Side-chain requirements of a minibinder for UPF0102 protein COW57_00885

A tyrosine projects from a helix of UPF0102 protein COW57_00885, from Candidatus Roizmanbacteria, amid leucines and beside a lysine-rich strand. This surface is the target site for a helical minibinder of 74 residues. All structures and outcomes here are computed, and none has been checked by experiment.

Target sequence, possibly one domain of the protein: MSLQSVGHRGEQLAQHYLTSLGFSIKECNYRTKLGEMDIIALKGGKLYFCEVKTRIGDLHGKPYEAVTYRKLQHIRRVAQAYLLQNSIKNSKLSLQVISIELLPSVGVKKIKMYEVI

Starting binder: MIDLEKLKNASKDYAIFLLWAYVPKIEGDESKPELKEEIESYADEMVEIIEKGGSDEEFYAVLDKTVDLIKEYQ

Here is the predicted structure of the unmutated complex.
């Protein structure tokens, strides 16, 4: 499976994961001049801005790459752009990372959502 | 709440997905803090069985234990 195909599958799995948890998907692959966001979702009046990280295999348990400070600042800017574009005021926000581990045969080993802020 | 019949009849891959999707639904329930850890442990065991080429019987035995655990909770 190609890296492009793995990333696409990861994003599809993330969307299914979120909808199974009662989220409403508002945007996928949201792009602005200030940055990108993989998924924007809504649950309980709160907006969730989600980055999807997908990995295949177990290379001796290598740790997942943490979201950098610079990435977090881009996510915040994209979130503010979304709020402005949609005239949303006083919304509670959450920045999430959805981490997906796949088996070499393209099966799900683990999927978990981590709150960054 | 998870659909236990759907879980029991899922493909191996989908069953593991469903369990990980279930964990956040119970994460805030302080009455059963061990339940999350037990489900996660069973999911890890199921993956290990697949990775080492274990039988369907081994896999579904663990899944059945997981279903029974969830049934007592729900």
């Amino acid at each position: 499976m190609s890296l492009q195909s793995v990333g696409h599958r990861g994003e599809q799995l993330a969307q299914h994961y979120l909808t199974s948890l009662g989220f409403s998907i508002k945007e996928c692959n949201y792009r602005t001049k200030l940055g990108e966001m993989d998924i924007i979702a809504l649950k309980g009046g709160k907006l969730y801005f989600c980055e999807v990280k997908t990995r295949i295999g177990d290379l001796h348990g290598k740790p997942y790459e943490a979201v950098t400070y610079r990435k977090l600042q881009h996510i915040r800017r994209v979130a503010q752009a979304y709020l402005l574009q949609n005239s949303i005021k006083n919304s509670k926000l959450s920045l999430q990372v959805i981490s997906i581990e796949l088996l070499p045969s393209v099966g799900v080993k683990k999927i978990k959502m981590y709150e960054v802020i | 709440m998870i659909d236990l019949e759907k879980l029991k009849n899922a493909s191996k891959d989908y069953a593991i997905f469903l369990l990980w999707a279930y964990v956040p639904k119970i994460e805030g329930d302080e009455s059963k803090p061990e339940l999350k850890e037990e489900i996660e442990s069973y999911a890890d065991e199921m993956v290990e069985i697949i990775e080492k080429g274990g039988s369907d019987e081994e896999f579904y035995a663990v899944l059945d234990k997981t279903v029974d655990l969830i049934k007592e909770y729900q």

Binder helix 2 spans the target's helix and strand. Its F17 lies against target L13, H16, Y17, V108 and I111, while its D13 pairs with target R9. Binder helix 3 meets target L103, K109 and K112. Each step mutates the parent, meaning the best design so far, and is compared with it. Mutations always refer to the binder.

The E51D mutant should bind the target less avidly than the parent. E51, in helix 3, rests against target L103. Aspartate, one methylene shorter, gives up that contact and hydrogen-bonds to target S105, while binder V47 and I50 pick up target V106. The new contacts apparently do not compensate for the lost reach.

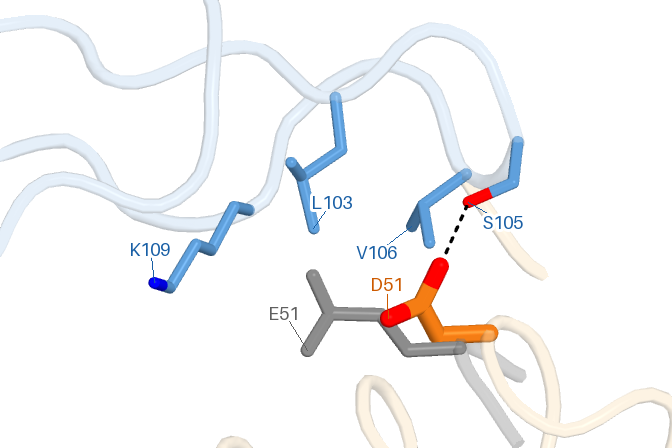
E51D with target L103, S105, V106 and K109, showing the old side chain in gray, the new one in orange and target residues in blue. In every panel, a dashed line is a polar contact in that particular model; only those that persist from model to model count as bonds in the text.

With Y14K in place, the binder is predicted to outperform the parent, and the mutation is carried forward. Neither tyrosine nor lysine at this helix 2 position touches the target consistently. Elsewhere, binder E51 gains a salt bridge to target K109. The benefit appears indirect, and the contacts do not show how it arises.

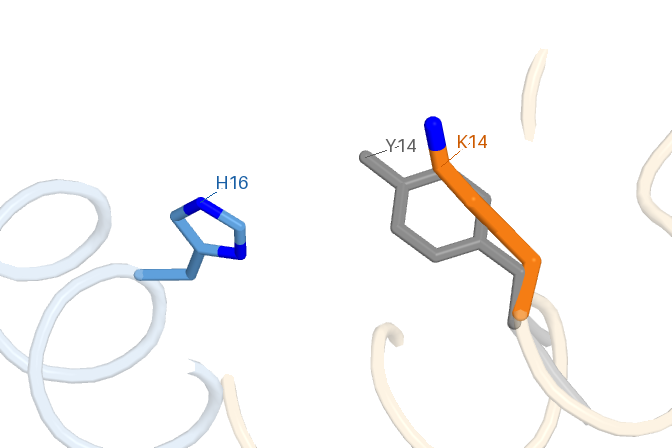
Y14K with target H16.

According to the prediction, W20H makes the binder worse at holding the target. W20, in helix 2, hydrogen-bonds to the backbone of target K109 and lies along K110, I111 and K112. Histidine keeps the hydrogen bond but no longer reaches K112, and the salt bridge from binder E40 to that lysine also disappears. The larger indole probably matters for the length of strand it covers.

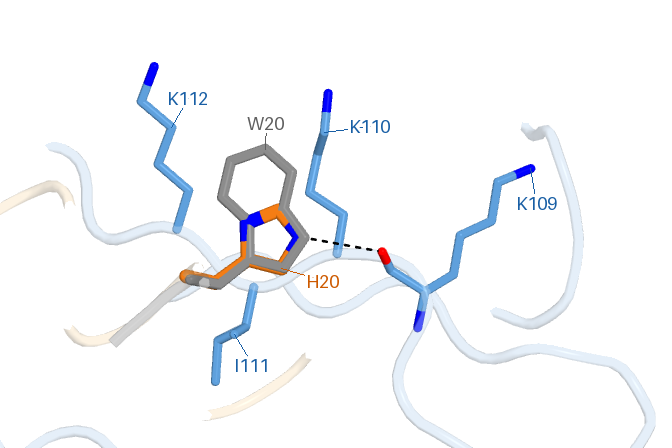
W20H with target K109, K110, I111 and K112.

Following K32Y, the modelled complex shows essentially unchanged binding, and the parent stays. This loop position makes no lasting target contact with either side chain, so exchanging a charge for an aromatic ring has little to act on.

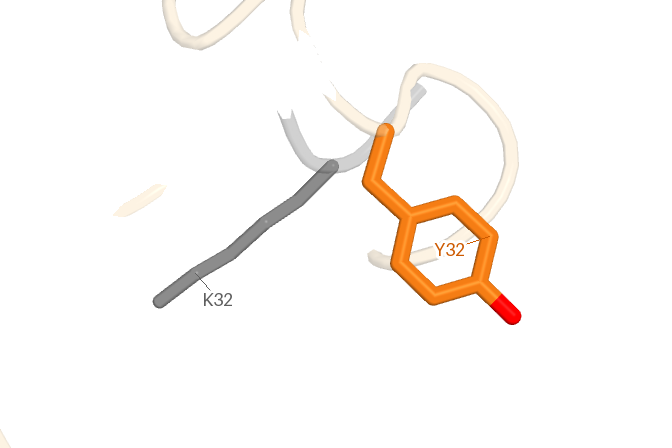
K32Y, with no target residue near enough to be drawn.

The V47A variant is expected to bind much less tightly than the parent. V47, in helix 3, sits against target K109, whose long hydrocarbon stem offers a surface for nonpolar packing. With alanine, the binder can no longer be placed reliably on the target. Removing valine's methyl groups may leave a gap beside that stem.

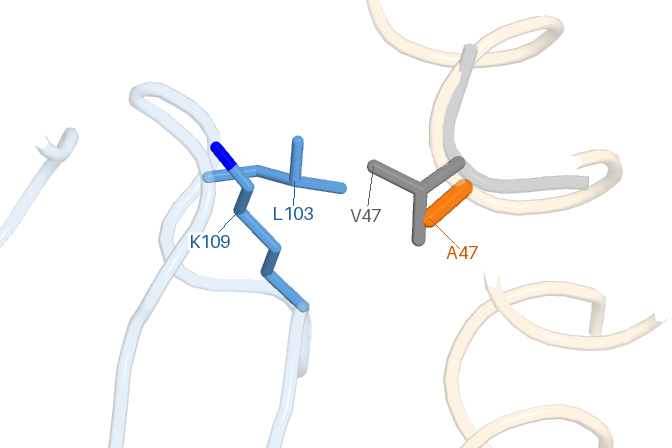
V47A superimposed on the parent's pose, with target L103 and K109.

The predicted interaction of the E40P variant loses strength against the parent. E40, in helix 3, forms a salt bridge with target K112, whereas proline makes no persistent target contact. Binder W20 also loses K112, I50 moves from target L103 to V106, and the bridge from E51 to target K109 breaks. Both the missing charge and proline's tendency to distort helices could contribute.

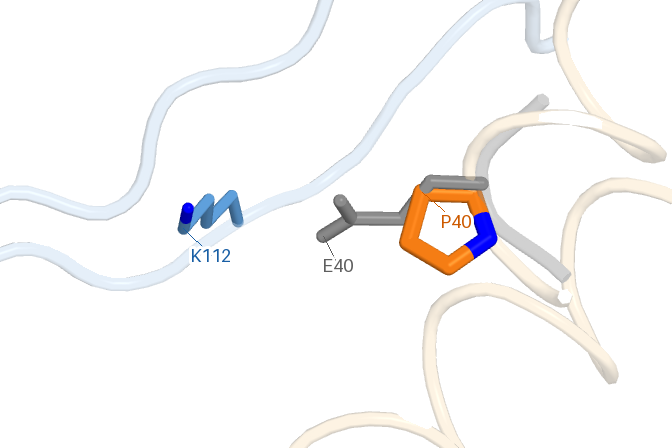
E40P with target K112.

The E40M mutant should bind far less avidly than the parent. Methionine suits a helix and has similar reach to glutamate, but it cannot pair with the charge of target K112, and no dependable binding arrangement emerges. Together with the proline result, this points to a need for the acid, although the contacts do not explain why methionine fares worse.

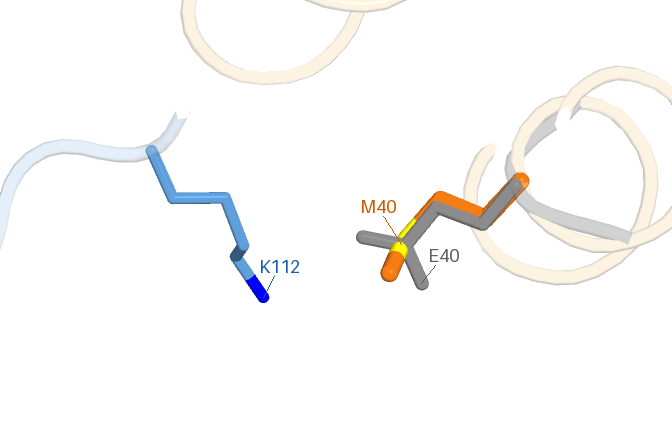
E40M superimposed on the parent's pose, with target K112.

With E51D in place, now on the Y14K background, the binder is predicted to underperform the parent by a wide margin. Here E51 both touches target L103 and pairs with K109, and the aspartate variant has no well-defined position on the target. The charge is conserved, so side-chain length is the likely issue on both backgrounds. The added salt bridge may leave more to lose this time.

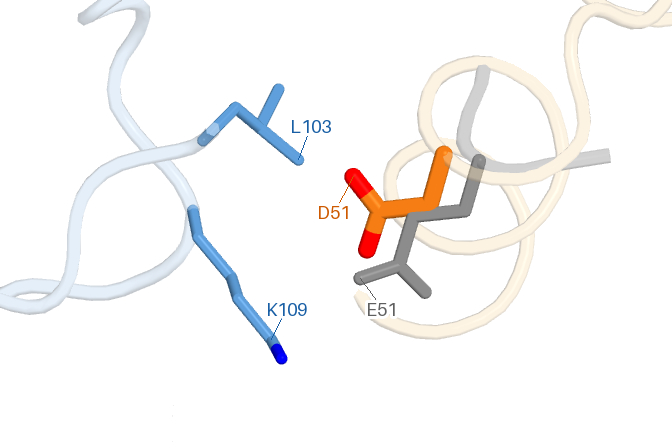
E51D superimposed on the parent's pose, with target L103 and K109.

According to the prediction, P24V makes the binder much worse at holding the target. P24, in helix 2, leans on target L21. Valine is also small and nonpolar, yet the model cannot settle on a complex. Its branched shape or different backbone preference may be responsible, but the contacts leave the cause open.

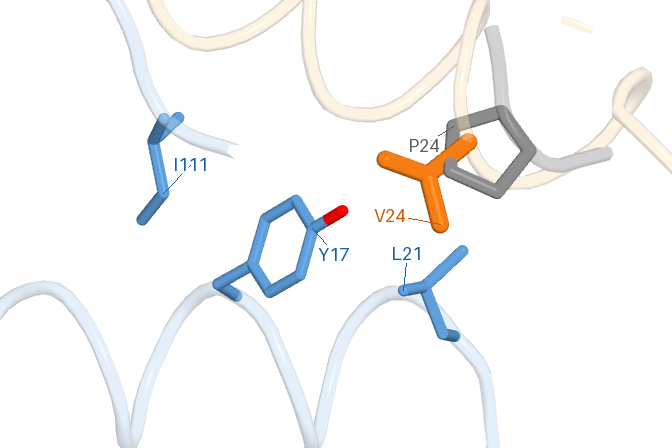
P24V superimposed on the parent's pose, with target Y17, L21 and I111.

Following E57D, the computed complex binds about as well as before, and the mutation is not kept. Neither acid engages the target steadily from this position in helix 4. The shortening that is costly at position 51 thus goes unnoticed away from the interface.

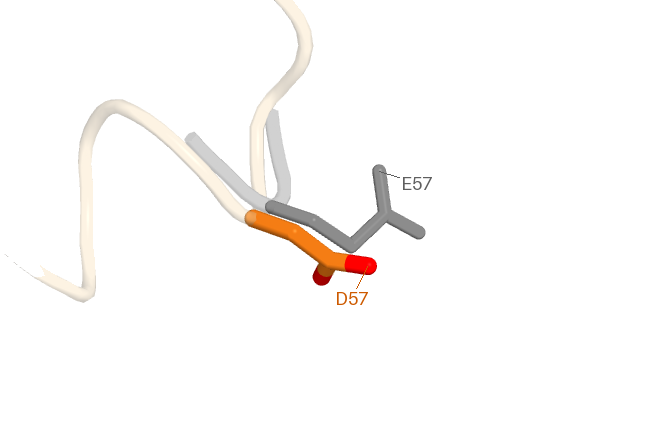
E57D, with no target residue near enough to be drawn.

The P24K variant is expected to bind more tightly than the parent and replaces it. Where proline touches only target L21, lysine lies against Y17, L21 and M113 and hydrogen-bonds to the M113 backbone. Binder D44 also gains a salt bridge to target K110, although F17 loses target I111 and K25 loses its hydrogen bond to the target S20 backbone. Lysine seems to suit the spot because its stem can cross nonpolar side chains and deliver a polar tip beyond them.

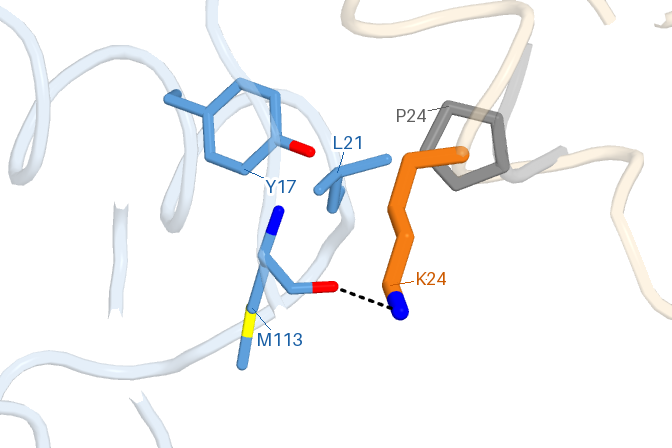
P24K with target Y17, L21 and M113.

The predicted interaction of the F17Y variant loses a great deal of strength against the parent. Binder F17 nestles among target L13, H16, Y17 and V108, and the tyrosine keeps all but L13. Binder A21 gains target L21, but K24 loses target Y17 and the bridge from D44 to target K110 goes. The added hydroxyl probably fits poorly in this largely nonpolar pocket and disturbs the neighboring contacts.

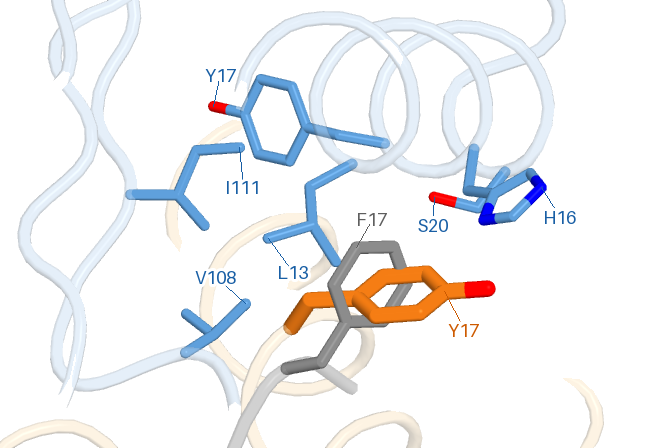
F17Y with target L13, H16, Y17, S20, V108 and I111.

The A21V mutant should bind more avidly than the parent, and it is carried forward. Alanine at this helix 2 position reaches only target Y17, whereas valine also meets S20 and L21. Target I111 regains contact with binder F17 and loses it with W20. The extra methyl groups likely fill spare room against the target helix.

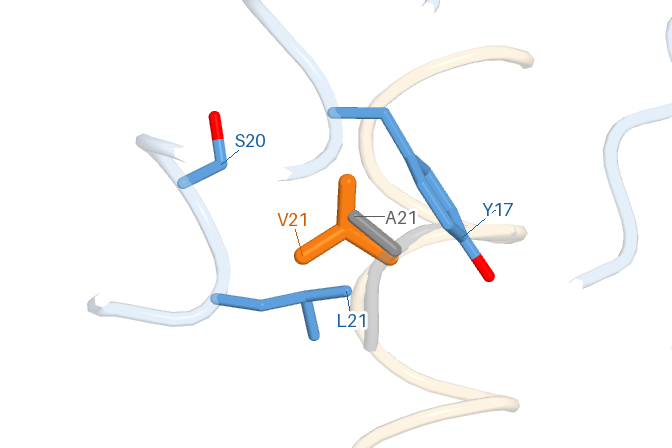
A21V with target Y17, S20 and L21.

With I16E in place, the binder is predicted to fall far short of the parent. I16, in helix 2, makes a hydrophobic contact with target V108, and the glutamate variant yields no trustworthy model of the complex. Although target lysines are nearby, the immediate partner is nonpolar, and burying a carboxylate against it is probably costly.

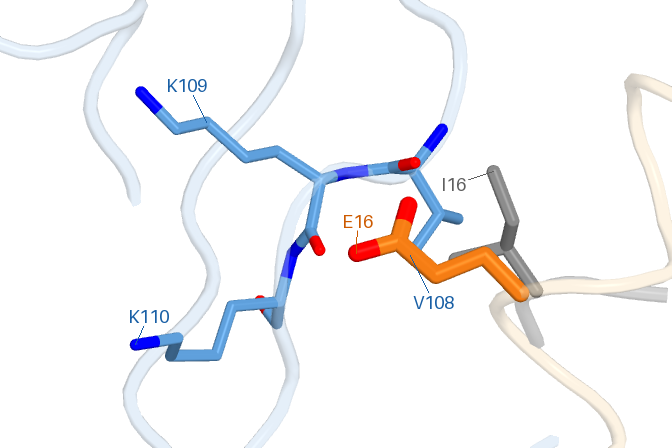
I16E superimposed on the parent's pose, with target V108, K109 and K110.

According to the prediction, K25R leaves the binder no better or worse at holding the target, so lysine stays. K25, in helix 2, touches target L21, while arginine instead hydrogen-bonds to the backbone of target S20. The two long, basic side chains appear to offer contacts of similar value.

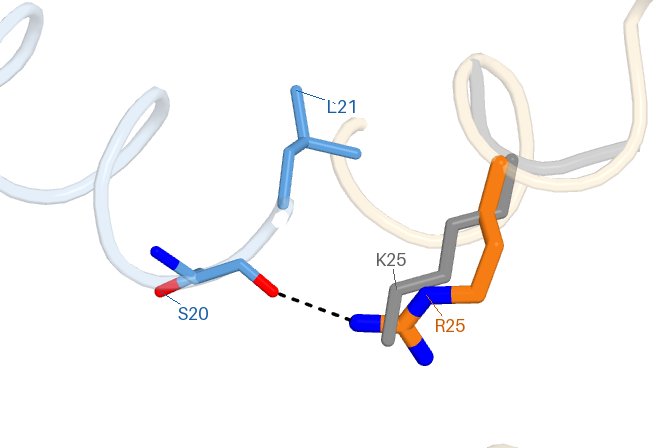
K25R with target S20 and L21.

Following D13K, the modelled complex shows severely impaired binding. D13, in helix 2, pairs with target R9, rests on G107 and hydrogen-bonds to the V108 backbone. Lysine keeps none of this and touches target V106 instead. The binder shifts, with I16 losing target V108 and F17 losing target L13 and I111. Placing a positive charge near R9 and removing a hydrogen-bond acceptor plausibly unseats this end of the helix.

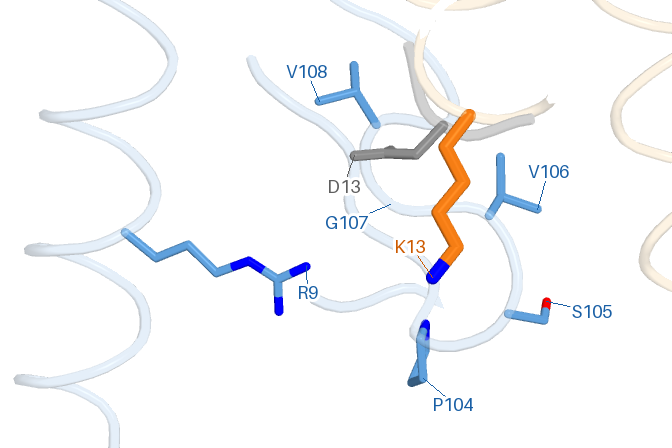
D13K with target R9, P104, S105, V106, G107 and V108.

The I16V variant is expected to bind about as tightly as the parent and is not adopted. Valine preserves the contact with target V108 despite being one carbon smaller. Set beside the glutamate result, this suggests that nonpolar character matters more here than exact size.

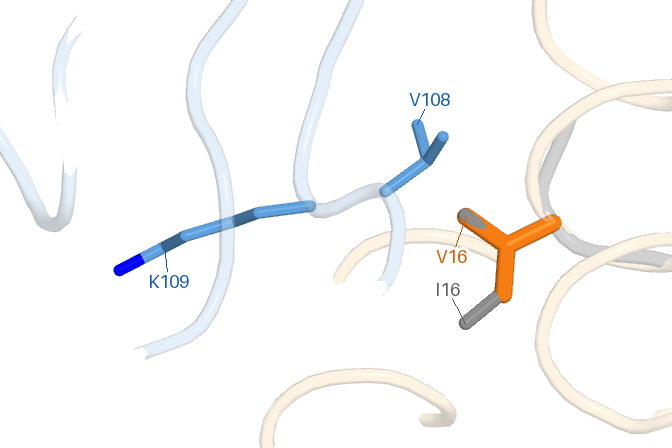
I16V with target V108 and K109.

The predicted interaction of the K24M variant is far weaker than the parent's. Methionine is long and flexible enough to mimic the lysine stem against target Y17, L21 and M113, but it lacks the amine that presumably bonds to the M113 backbone. The variant cannot be positioned with any certainty, which suggests that packing alone does not reproduce lysine's contribution.

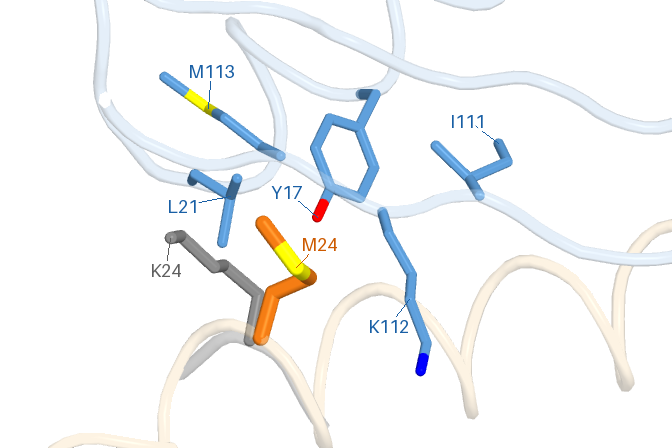
K24M superimposed on the parent's pose, with target Y17, L21, I111, K112 and M113.

The K24L mutant should bind much less avidly than the parent. Leucine replaces lysine's extended packing and its hydrogen bond to target M113 with a branched nonpolar group, and the binding geometry again becomes uncertain. Valine, methionine and leucine all fare badly here, consistent with a role for the charged tip. Proline supports a complex without one, however, so shape or backbone geometry probably matters too.

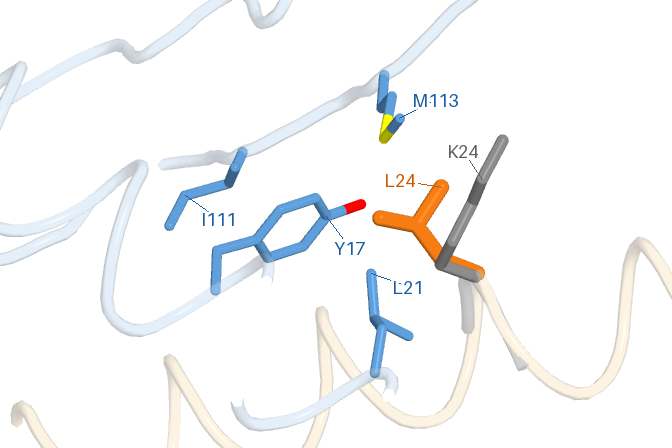
K24L superimposed on the parent's pose, with target Y17, L21, I111 and M113.

The best design overall is Y14K/A21V/P24K. It is predicted to bind far better than the starting binder, and its interface is modelled with confidence.

Final binder: MIDLEKLKNASKDKAIFLLWVYVKKIEGDESKPELKEEIESYADEMVEIIEKGGSDEEFYAVLDKTVDLIKEYQ

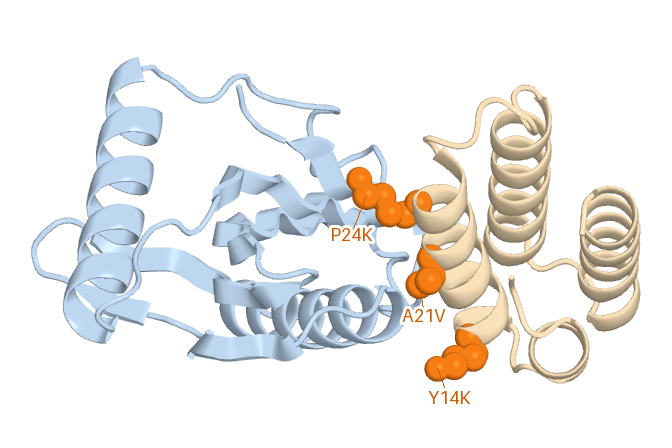
The whole final complex, with the target in pale blue, the binder in pale orange and the side chains of Y14K/A21V/P24K as orange spheres.

The predictions favor a nonpolar core on binder helix 2. Phenylalanine at 17 fills the pocket formed by target L13, H16, Y17, V108 and I111, and tryptophan at 20 covers the target strand and bonds to its backbone. Valine at 21 fits the target helix, and isoleucine or valine at 16 covers target V108. Lysine at 24 crosses target Y17 and L21 to reach the M113 backbone. Position 25 accepts lysine or arginine, and lysine is preferred to tyrosine at 14 for reasons the contacts do not reveal.

Around this core, the predictions favor acids facing the target's basic residues: binder D13 against R9, E40 against K112 and E51 against K109, with valine at 47 also resting on K109. Binder D44 and I50 meet target K110 and L103, but neither is tested by mutation. The changes to avoid are reversing the charge at 13, removing it at 40, introducing an acid at 16 or a hydroxyl at 17, shrinking 20, 47 or 51, and placing valine, leucine or methionine at 24. The substitutions at 32 and 57, away from the target, make no appreciable difference to predicted binding.